Researcher: The target is a 4Fe-4S ferredoxin-type domain-containing protein from Sporomusa: MEKQTSPNYQKPKVLKYLCKTCSKCILICPSEAINYENDNKAFIDTKLCTACGTCKHICPEYAIRSM

The starting design is a 92-residue minibinder: SSMADVVLDALEEVLKDKKTPKAIKKFARKIIREVRELAKQPNATDDDFNDLAAKFVMFASKYAKENPELKEEADEAIRKVRRRVAPAILAQ

In silico complex, binder last:
Amino acid sequence: MEKQTSPNYQKPKVLKYLCKTCSKCILICPSEAINYENDNKAFIDTKLCTACGTCKHICPEYAIRSM
Amino acid sequence: SSMADVVLDALEEVLKDKKTPKAIKKFARKIIREVRELAKQPNATDDDFNDLAAKFVMFASKYAKENPELKEEADEAIRKVRRRVAPAILAQ
């Protein structure tokens, strides 16, 4: 890790009505914070999430928001 | 497709590891069969193959939670899949 400076992201949340269950965020999350819930929609465990922002950028539906 | 090859390579690596739990190897073989069948379909997309890789990761994650004495072995199987699949997704 070259730098500790990162964008000041809040931990993201999945807008489930936009999630199309494509699984890209689950596969790329480096802290393994993202799984499916009972409705087959992505869910981000905030205890595991490091707020790196990668899942937000990879989601093709833009379902992952940090507001 | 190239995503199919990425997923197959990852699951083959999981099968080669003697420490991978038997249940995870069995599920990996199931997913390998599904990848090969999907690759024959002309309308298959990279997202379809990503979904199969995610099914494997979800299975191994649940297995790790239900079998804490084998958690490290299950987590390593997950890492083998992520190591190959995540760069390929990010390259798209």

Where do they meet?

Modeller: Binder helices 3 and 4 cover a hydrophobic target patch of Ile26, Leu27, Ile28 and Ile58, bordered by Ser23, Lys24, Glu32 and Tyr36. All structures and outcomes here are computed, not measured.

Researcher: Binder Ala54 touches target Leu27. Binder Arg82 also meets that leucine, hydrogen-bonds to the target's Ile26 backbone and forms a salt bridge with its Glu32. Does the A54Y, R82L variant hold on more tightly?

Modeller: Seemingly not; its predicted grip loosens. No reliable pose emerges, so the new contacts are unknown. Leucine cannot make arginine's polar bonds, and tyrosine may crowd the alanine's space.

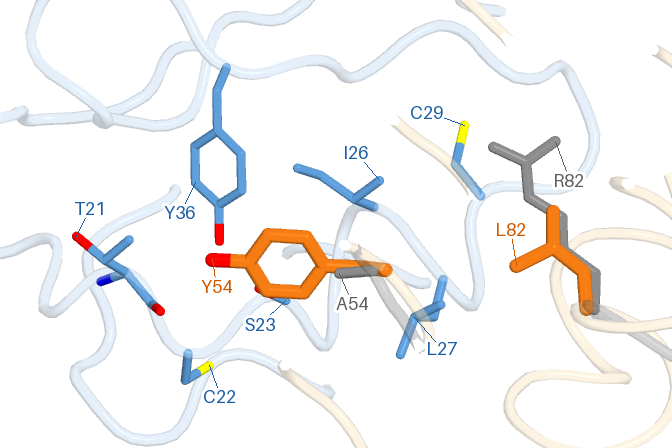
R82L and A54Y, overlaid on the earlier pose near target Ile26, Leu27 and Tyr36, with old side chains gray, new ones orange and target residues blue. Here and below, any dashes link polar atoms that lie close in one sampled model; the text follows the consensus of the predictions, so the two can differ.

Researcher: At those same positions against target Leu27, is complex formation favoured or disfavoured by A54L with R82Y?

Modeller: Disfavoured, the model suggests, again without a trustworthy pose. Added bulk at 54 or lost charge at 82 could be responsible.

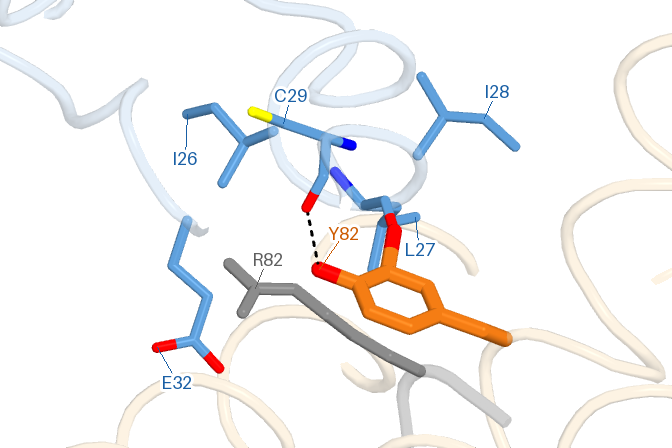
R82Y beside target Ile26, Leu27 and Glu32.

Researcher: Binder Ala23 and Ile24, in helix 2, make no lasting target contact. Do A23E and I24T leave binding unchanged?

Modeller: Yes, predicted binding is about the same. Neither new residue engages the target, which probably explains it. The starting sequence remains the working design.

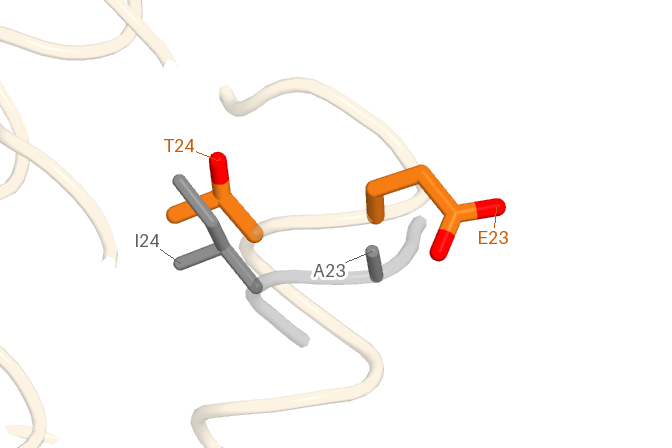
A23E and I24T, with no target residue near enough to draw.

Researcher: Binder Val57, in helix 3, grazes target Leu27. How would you describe the impact of V57T with R82T, which replaces the partner of target Glu32?

Modeller: Negative, most likely, and the modelled placement is uncertain. Threonine is probably too short to take over arginine's contacts, though V57T may contribute.

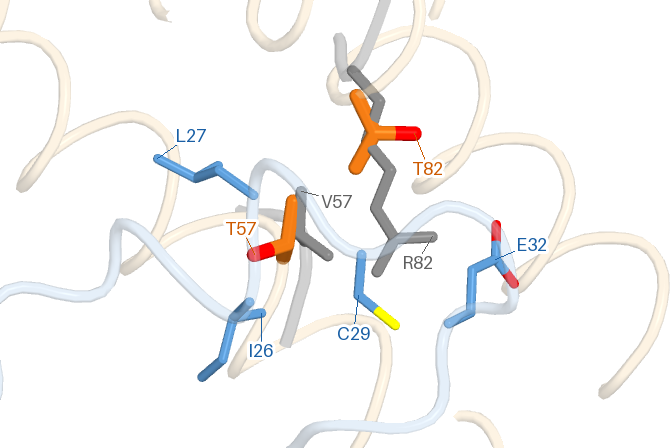
R82T and V57T near target Ile26, Leu27 and Glu32.

Researcher: Binder Ala54 and Val85 meet target Leu27 from helices 3 and 4. Does the A54I, V85T variant grip more tightly?

Modeller: Seemingly not; the predicted hold weakens, with no dependable pose. Branched isoleucine may fit poorly, while threonine would bring a hydroxyl to a hydrophobic contact.

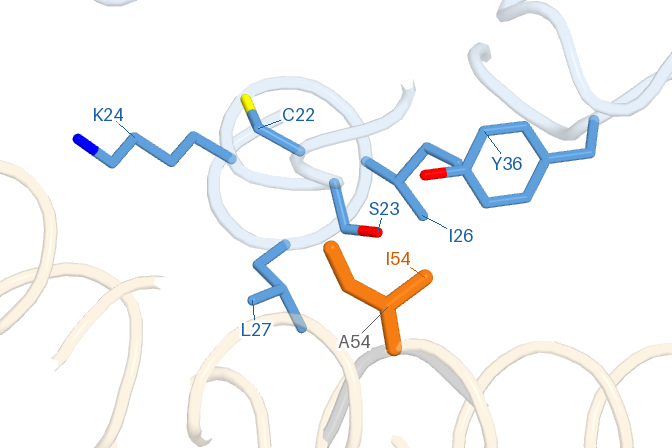
A54I overlaid on the earlier pose, near target Ile26, Leu27 and Tyr36.

Researcher: In binder helix 3, Asp47 skims target Cys22 and Lys24, while Asn50, like Arg82, rests on target Leu27. Do D47Y, N50E and R82Y favour complex formation?

Modeller: They are predicted to disfavour it, and the geometry is unresolved. Every variant lacking Arg82 so far fares worse, which suggests that it matters, although none changes it alone.

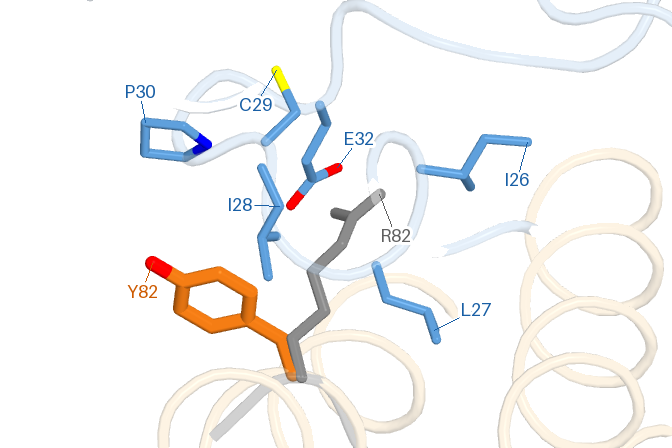
R82Y overlaid on the earlier pose, near target Leu27, Pro30 and Glu32.

Researcher: Along binder helix 4, Val85 touches target Leu27, Ala86 touches target Ile28, and Ile89 meets both, plus target Lys24 and Ile58. Do V85E, A86Y and I89Y leave binding unchanged?

Modeller: No, computed binding goes down, with no convincing arrangement to inspect. A charge and two large rings may be hard to accommodate against this aliphatic patch.

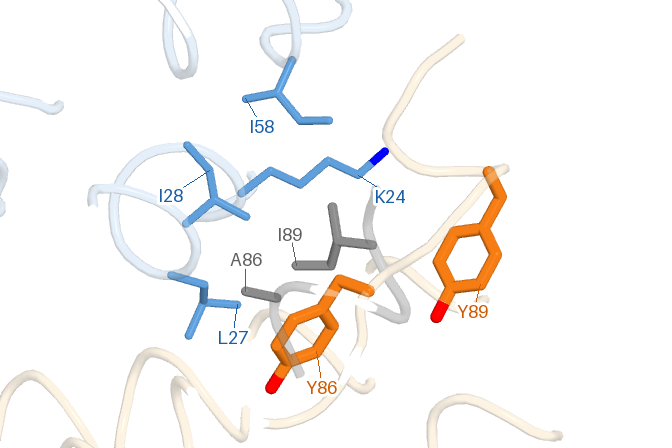
I89Y and A86Y overlaid on the earlier pose, near target Lys24, Leu27, Ile28 and Ile58.

Researcher: Binder Asp51, in helix 3, hydrogen-bonds to target Ser23. What is the impact of D51H?

Modeller: Positive, according to the prediction. Histidine keeps that bond and also lies against target Tyr36, so its ring probably adds packing while preserving the polar contact. His51 enters the working design.

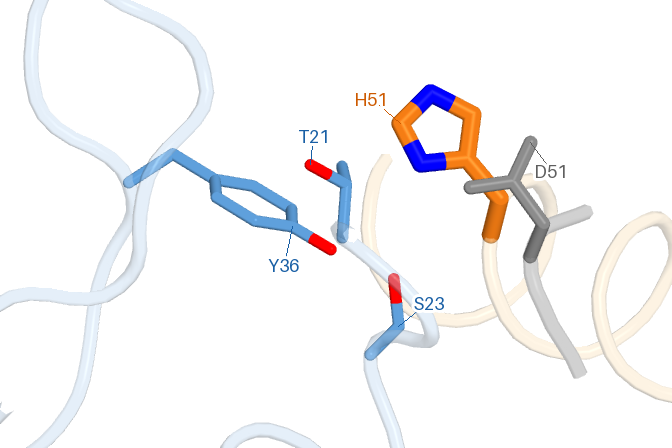
D51H beside target Thr21, Ser23 and Tyr36.

Researcher: Binder Val14, in helix 1, has no stable target contact. In helix 4, Asp75 sits near the similarly negative target Glu32, and Ile89 touches target Lys24, Leu27, Ile28 and Ile58. Does the V14L, D75R, I89L variant hold on more tightly?

Modeller: Seemingly yes, by a large predicted margin. Arg75 forms a salt bridge with target Glu32, Leu89 keeps target Leu27 and Ile58, and Leu14 stays off the interface. Target Ile28 trades binder Ala86 and Leu90 for Arg82, binder Gln92 reaches target Lys24, and binder Val85 eases off target Leu27. Turning repulsion into attraction is a plausible reason, but the effects aren't separated. All three changes carry forward.

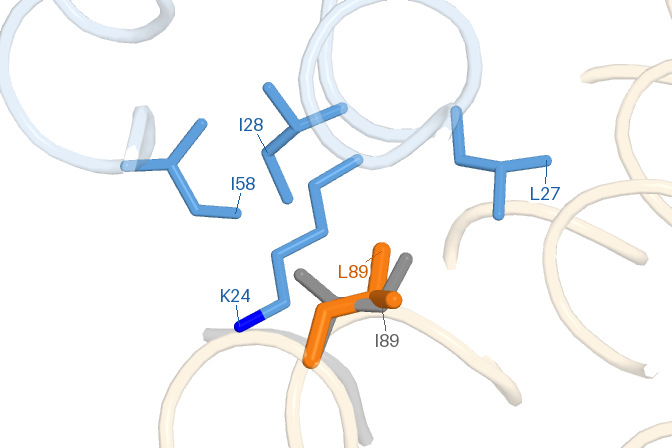
I89L among target Lys24, Leu27, Ile28 and Ile58.

Researcher: Binder Arg75 and Arg82 now both pair with target Glu32. Arg82 also contacts the target's Leu27, Ile28, Pro30 and Cys29 backbone, while binder Val85 brushes target Leu27. Is complex formation favoured or disfavoured by R75Q, R82H and V85I?

Modeller: Strongly disfavoured in the model. Gln75 has no steady partner, His82 touches target Ile28 and hydrogen-bonds to its backbone, and Ile85 remains marginal. Losing both salt bridges probably outweighs new contacts from binder Leu89 and Leu90 to target Ile28.

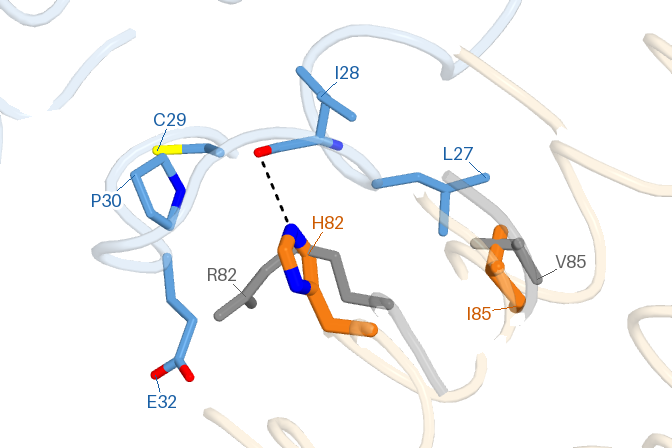
R82H and V85I near target Leu27, Ile28 and Glu32.

Researcher: Binder Ala28, in helix 2, lies off the interface, and Leu90, in helix 4, just reaches target Ile58. Do A28I and L90Y leave binding unchanged?

Modeller: No, predicted binding goes up. Tyr90 covers target Ile28 and Ile58, although binder Arg82 loses its salt bridge and Gln92 its hydrogen bond to target Lys24. The new isoleucine makes no lasting target contact, so the broader ring is the likelier cause, though unproven. Both changes join the working design.

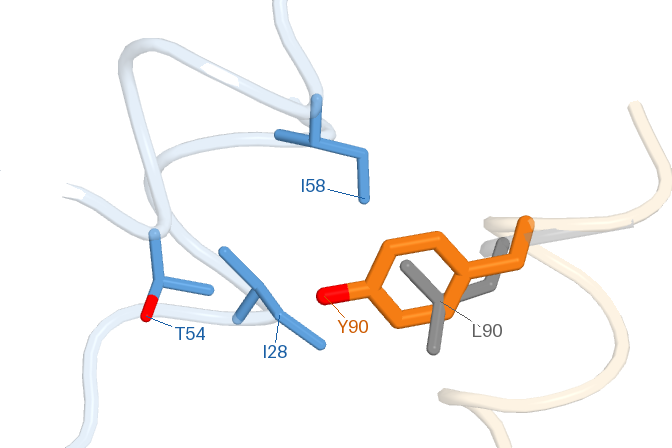
L90Y beside target Ile28, Thr54 and Ile58.

Researcher: Binder His51 meets target Ser23 and Tyr36, while Leu89 and Tyr90 together cover target Leu27, Ile28 and Ile58. How would you describe the impact of H51D, L89I and Y90L?

Modeller: Very negative, most likely. The modelled binder shifts: Asp51 has no steady contact, Ile89 keeps leucine's partners, and Leu90 holds only target Ile28. Binder Asn50 and Ala53 leave target Leu27. New salt bridges from binder Asp47 and Arg79 to target Lys24 and Glu32 apparently cannot repay the lost packing.

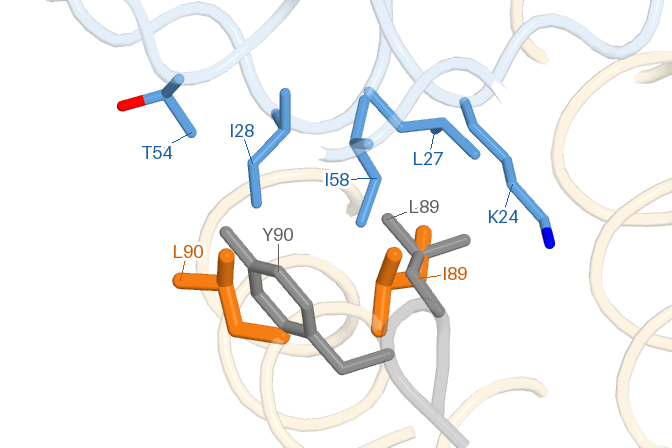
L89I and Y90L near target Leu27, Ile28 and Ile58.

Researcher: Binder Asp47 now rests on target Cys22, Arg75 pairs with target Glu32, and Leu89 meets target Leu27 and Ile58. Does the D47N, R75Y, L89I variant grip more tightly?

Modeller: Seemingly not; its predicted grip loosens sharply. Asn47 and Tyr75 disengage, and binder His51 and Ile78 lose target Tyr36 and Glu32, respectively. Ile89 adds target Lys24 and Ile28, so touching more residues is no guarantee of improvement. The missing salt bridge is a likely contributor.

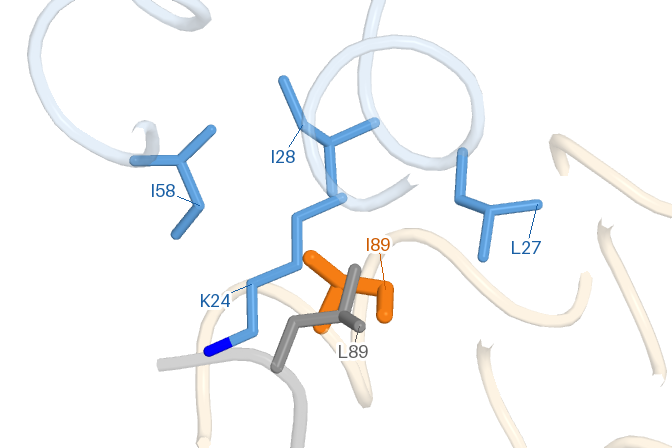
L89I among target Lys24, Leu27, Ile28 and Ile58.

Researcher: Is complex formation favoured or disfavoured by D47I alone, at that contact with target Cys22?

Modeller: Neither; it is predicted to be essentially unaffected. Ile47 keeps the contact, and binder Asn50 gains a hydrogen bond to that cysteine's backbone. The charge seems dispensable, but the working design retains Asp47.

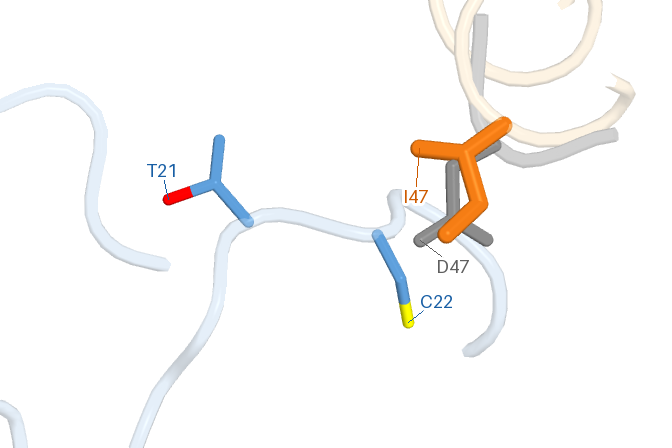
D47I beside target Thr21 and Cys22.

Researcher: Binder Asn50 and Ala53 sit against target Leu27, and Tyr90 against target Ile28 and Ile58. Do N50Y, A53V and Y90L leave binding unchanged?

Modeller: No, computed binding falls steeply. The binder repositions, with Tyr50 on target Lys24, Val53 still on target Leu27, and Leu90 on target Ile28 alone. Despite some new contacts elsewhere, binder His51 and Ala54 lose target Tyr36 and Ile26. Extra bulk on helix 3, the missing ring at 90, or both could explain it.

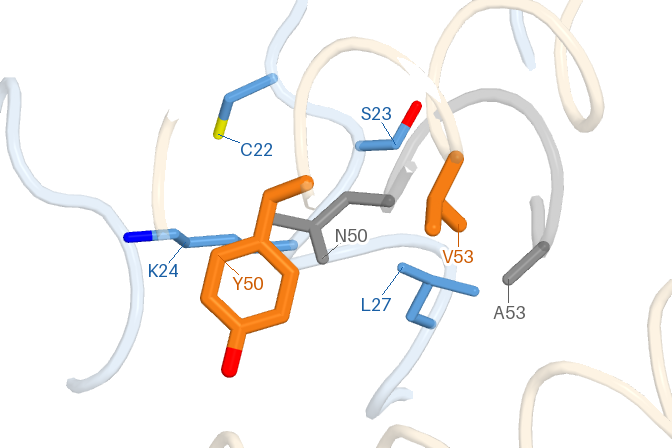
N50Y and A53V near target Cys22, Lys24 and Leu27.

Researcher: Binder Ala54 lies against target Ile26 and Leu27. What is the impact of A54W?

Modeller: Strongly negative, by prediction. Trp54 touches target Ile26 and Tyr36 and hydrogen-bonds to target Asn35, and binder Arg82 regains its salt bridge. However, position 54 leaves target Leu27, binder His51 and Met58 lose target Tyr36, and Met58 also loses target Ile26. The large ring probably displaces its neighbours from more useful contacts.

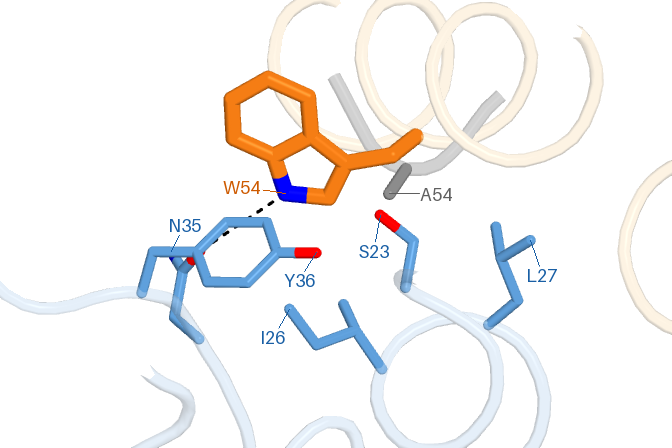
A54W among target Ile26, Leu27, Asn35 and Tyr36.

Researcher: Which design comes out best overall?

Modeller: The one carrying V14L, A28I, D51H, D75R, I89L and L90Y, predicted to bind far better than the start, with a confidently modelled interface: SSMADVVLDALEELLKDKKTPKAIKKFIRKIIREVRELAKQPNATDDDFNHLAAKFVMFASKYAKENPELKEEAREAIRKVRRRVAPALYAQ

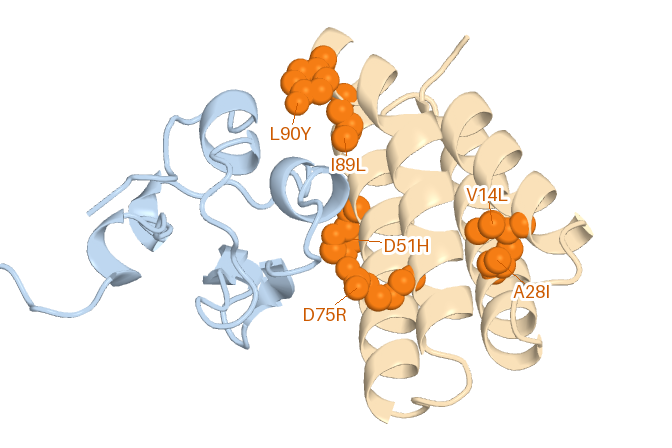
The whole final complex, with the target pale blue, the binder pale orange and side chains that differ from the start as orange spheres.

Researcher: What does this target want from a binder?

Modeller: The predictions favour close packing around target Leu27, with complementary polar groups at the rim. On binder helix 3, that means compact residues at 50 and 53, alanine at 54, histidine at 51 for target Ser23 and Tyr36, and Met58 against target Ile26, Asn35 and Tyr36. On helix 4, they favour Arg75 opposite target Glu32, Arg82 lying across target Leu27, Ile28 and Pro30 while bonding to the Cys29 backbone, and Leu89 with Tyr90 over target Leu27, Ile28 and Ile58.

They argue against enlarging binder position 54, replacing Arg82, dropping the positive charge at 75 or shrinking Tyr90. Among these preferences, only those at 51 and 54 have support from single changes; the rest are inferred from combined changes and modelled contacts.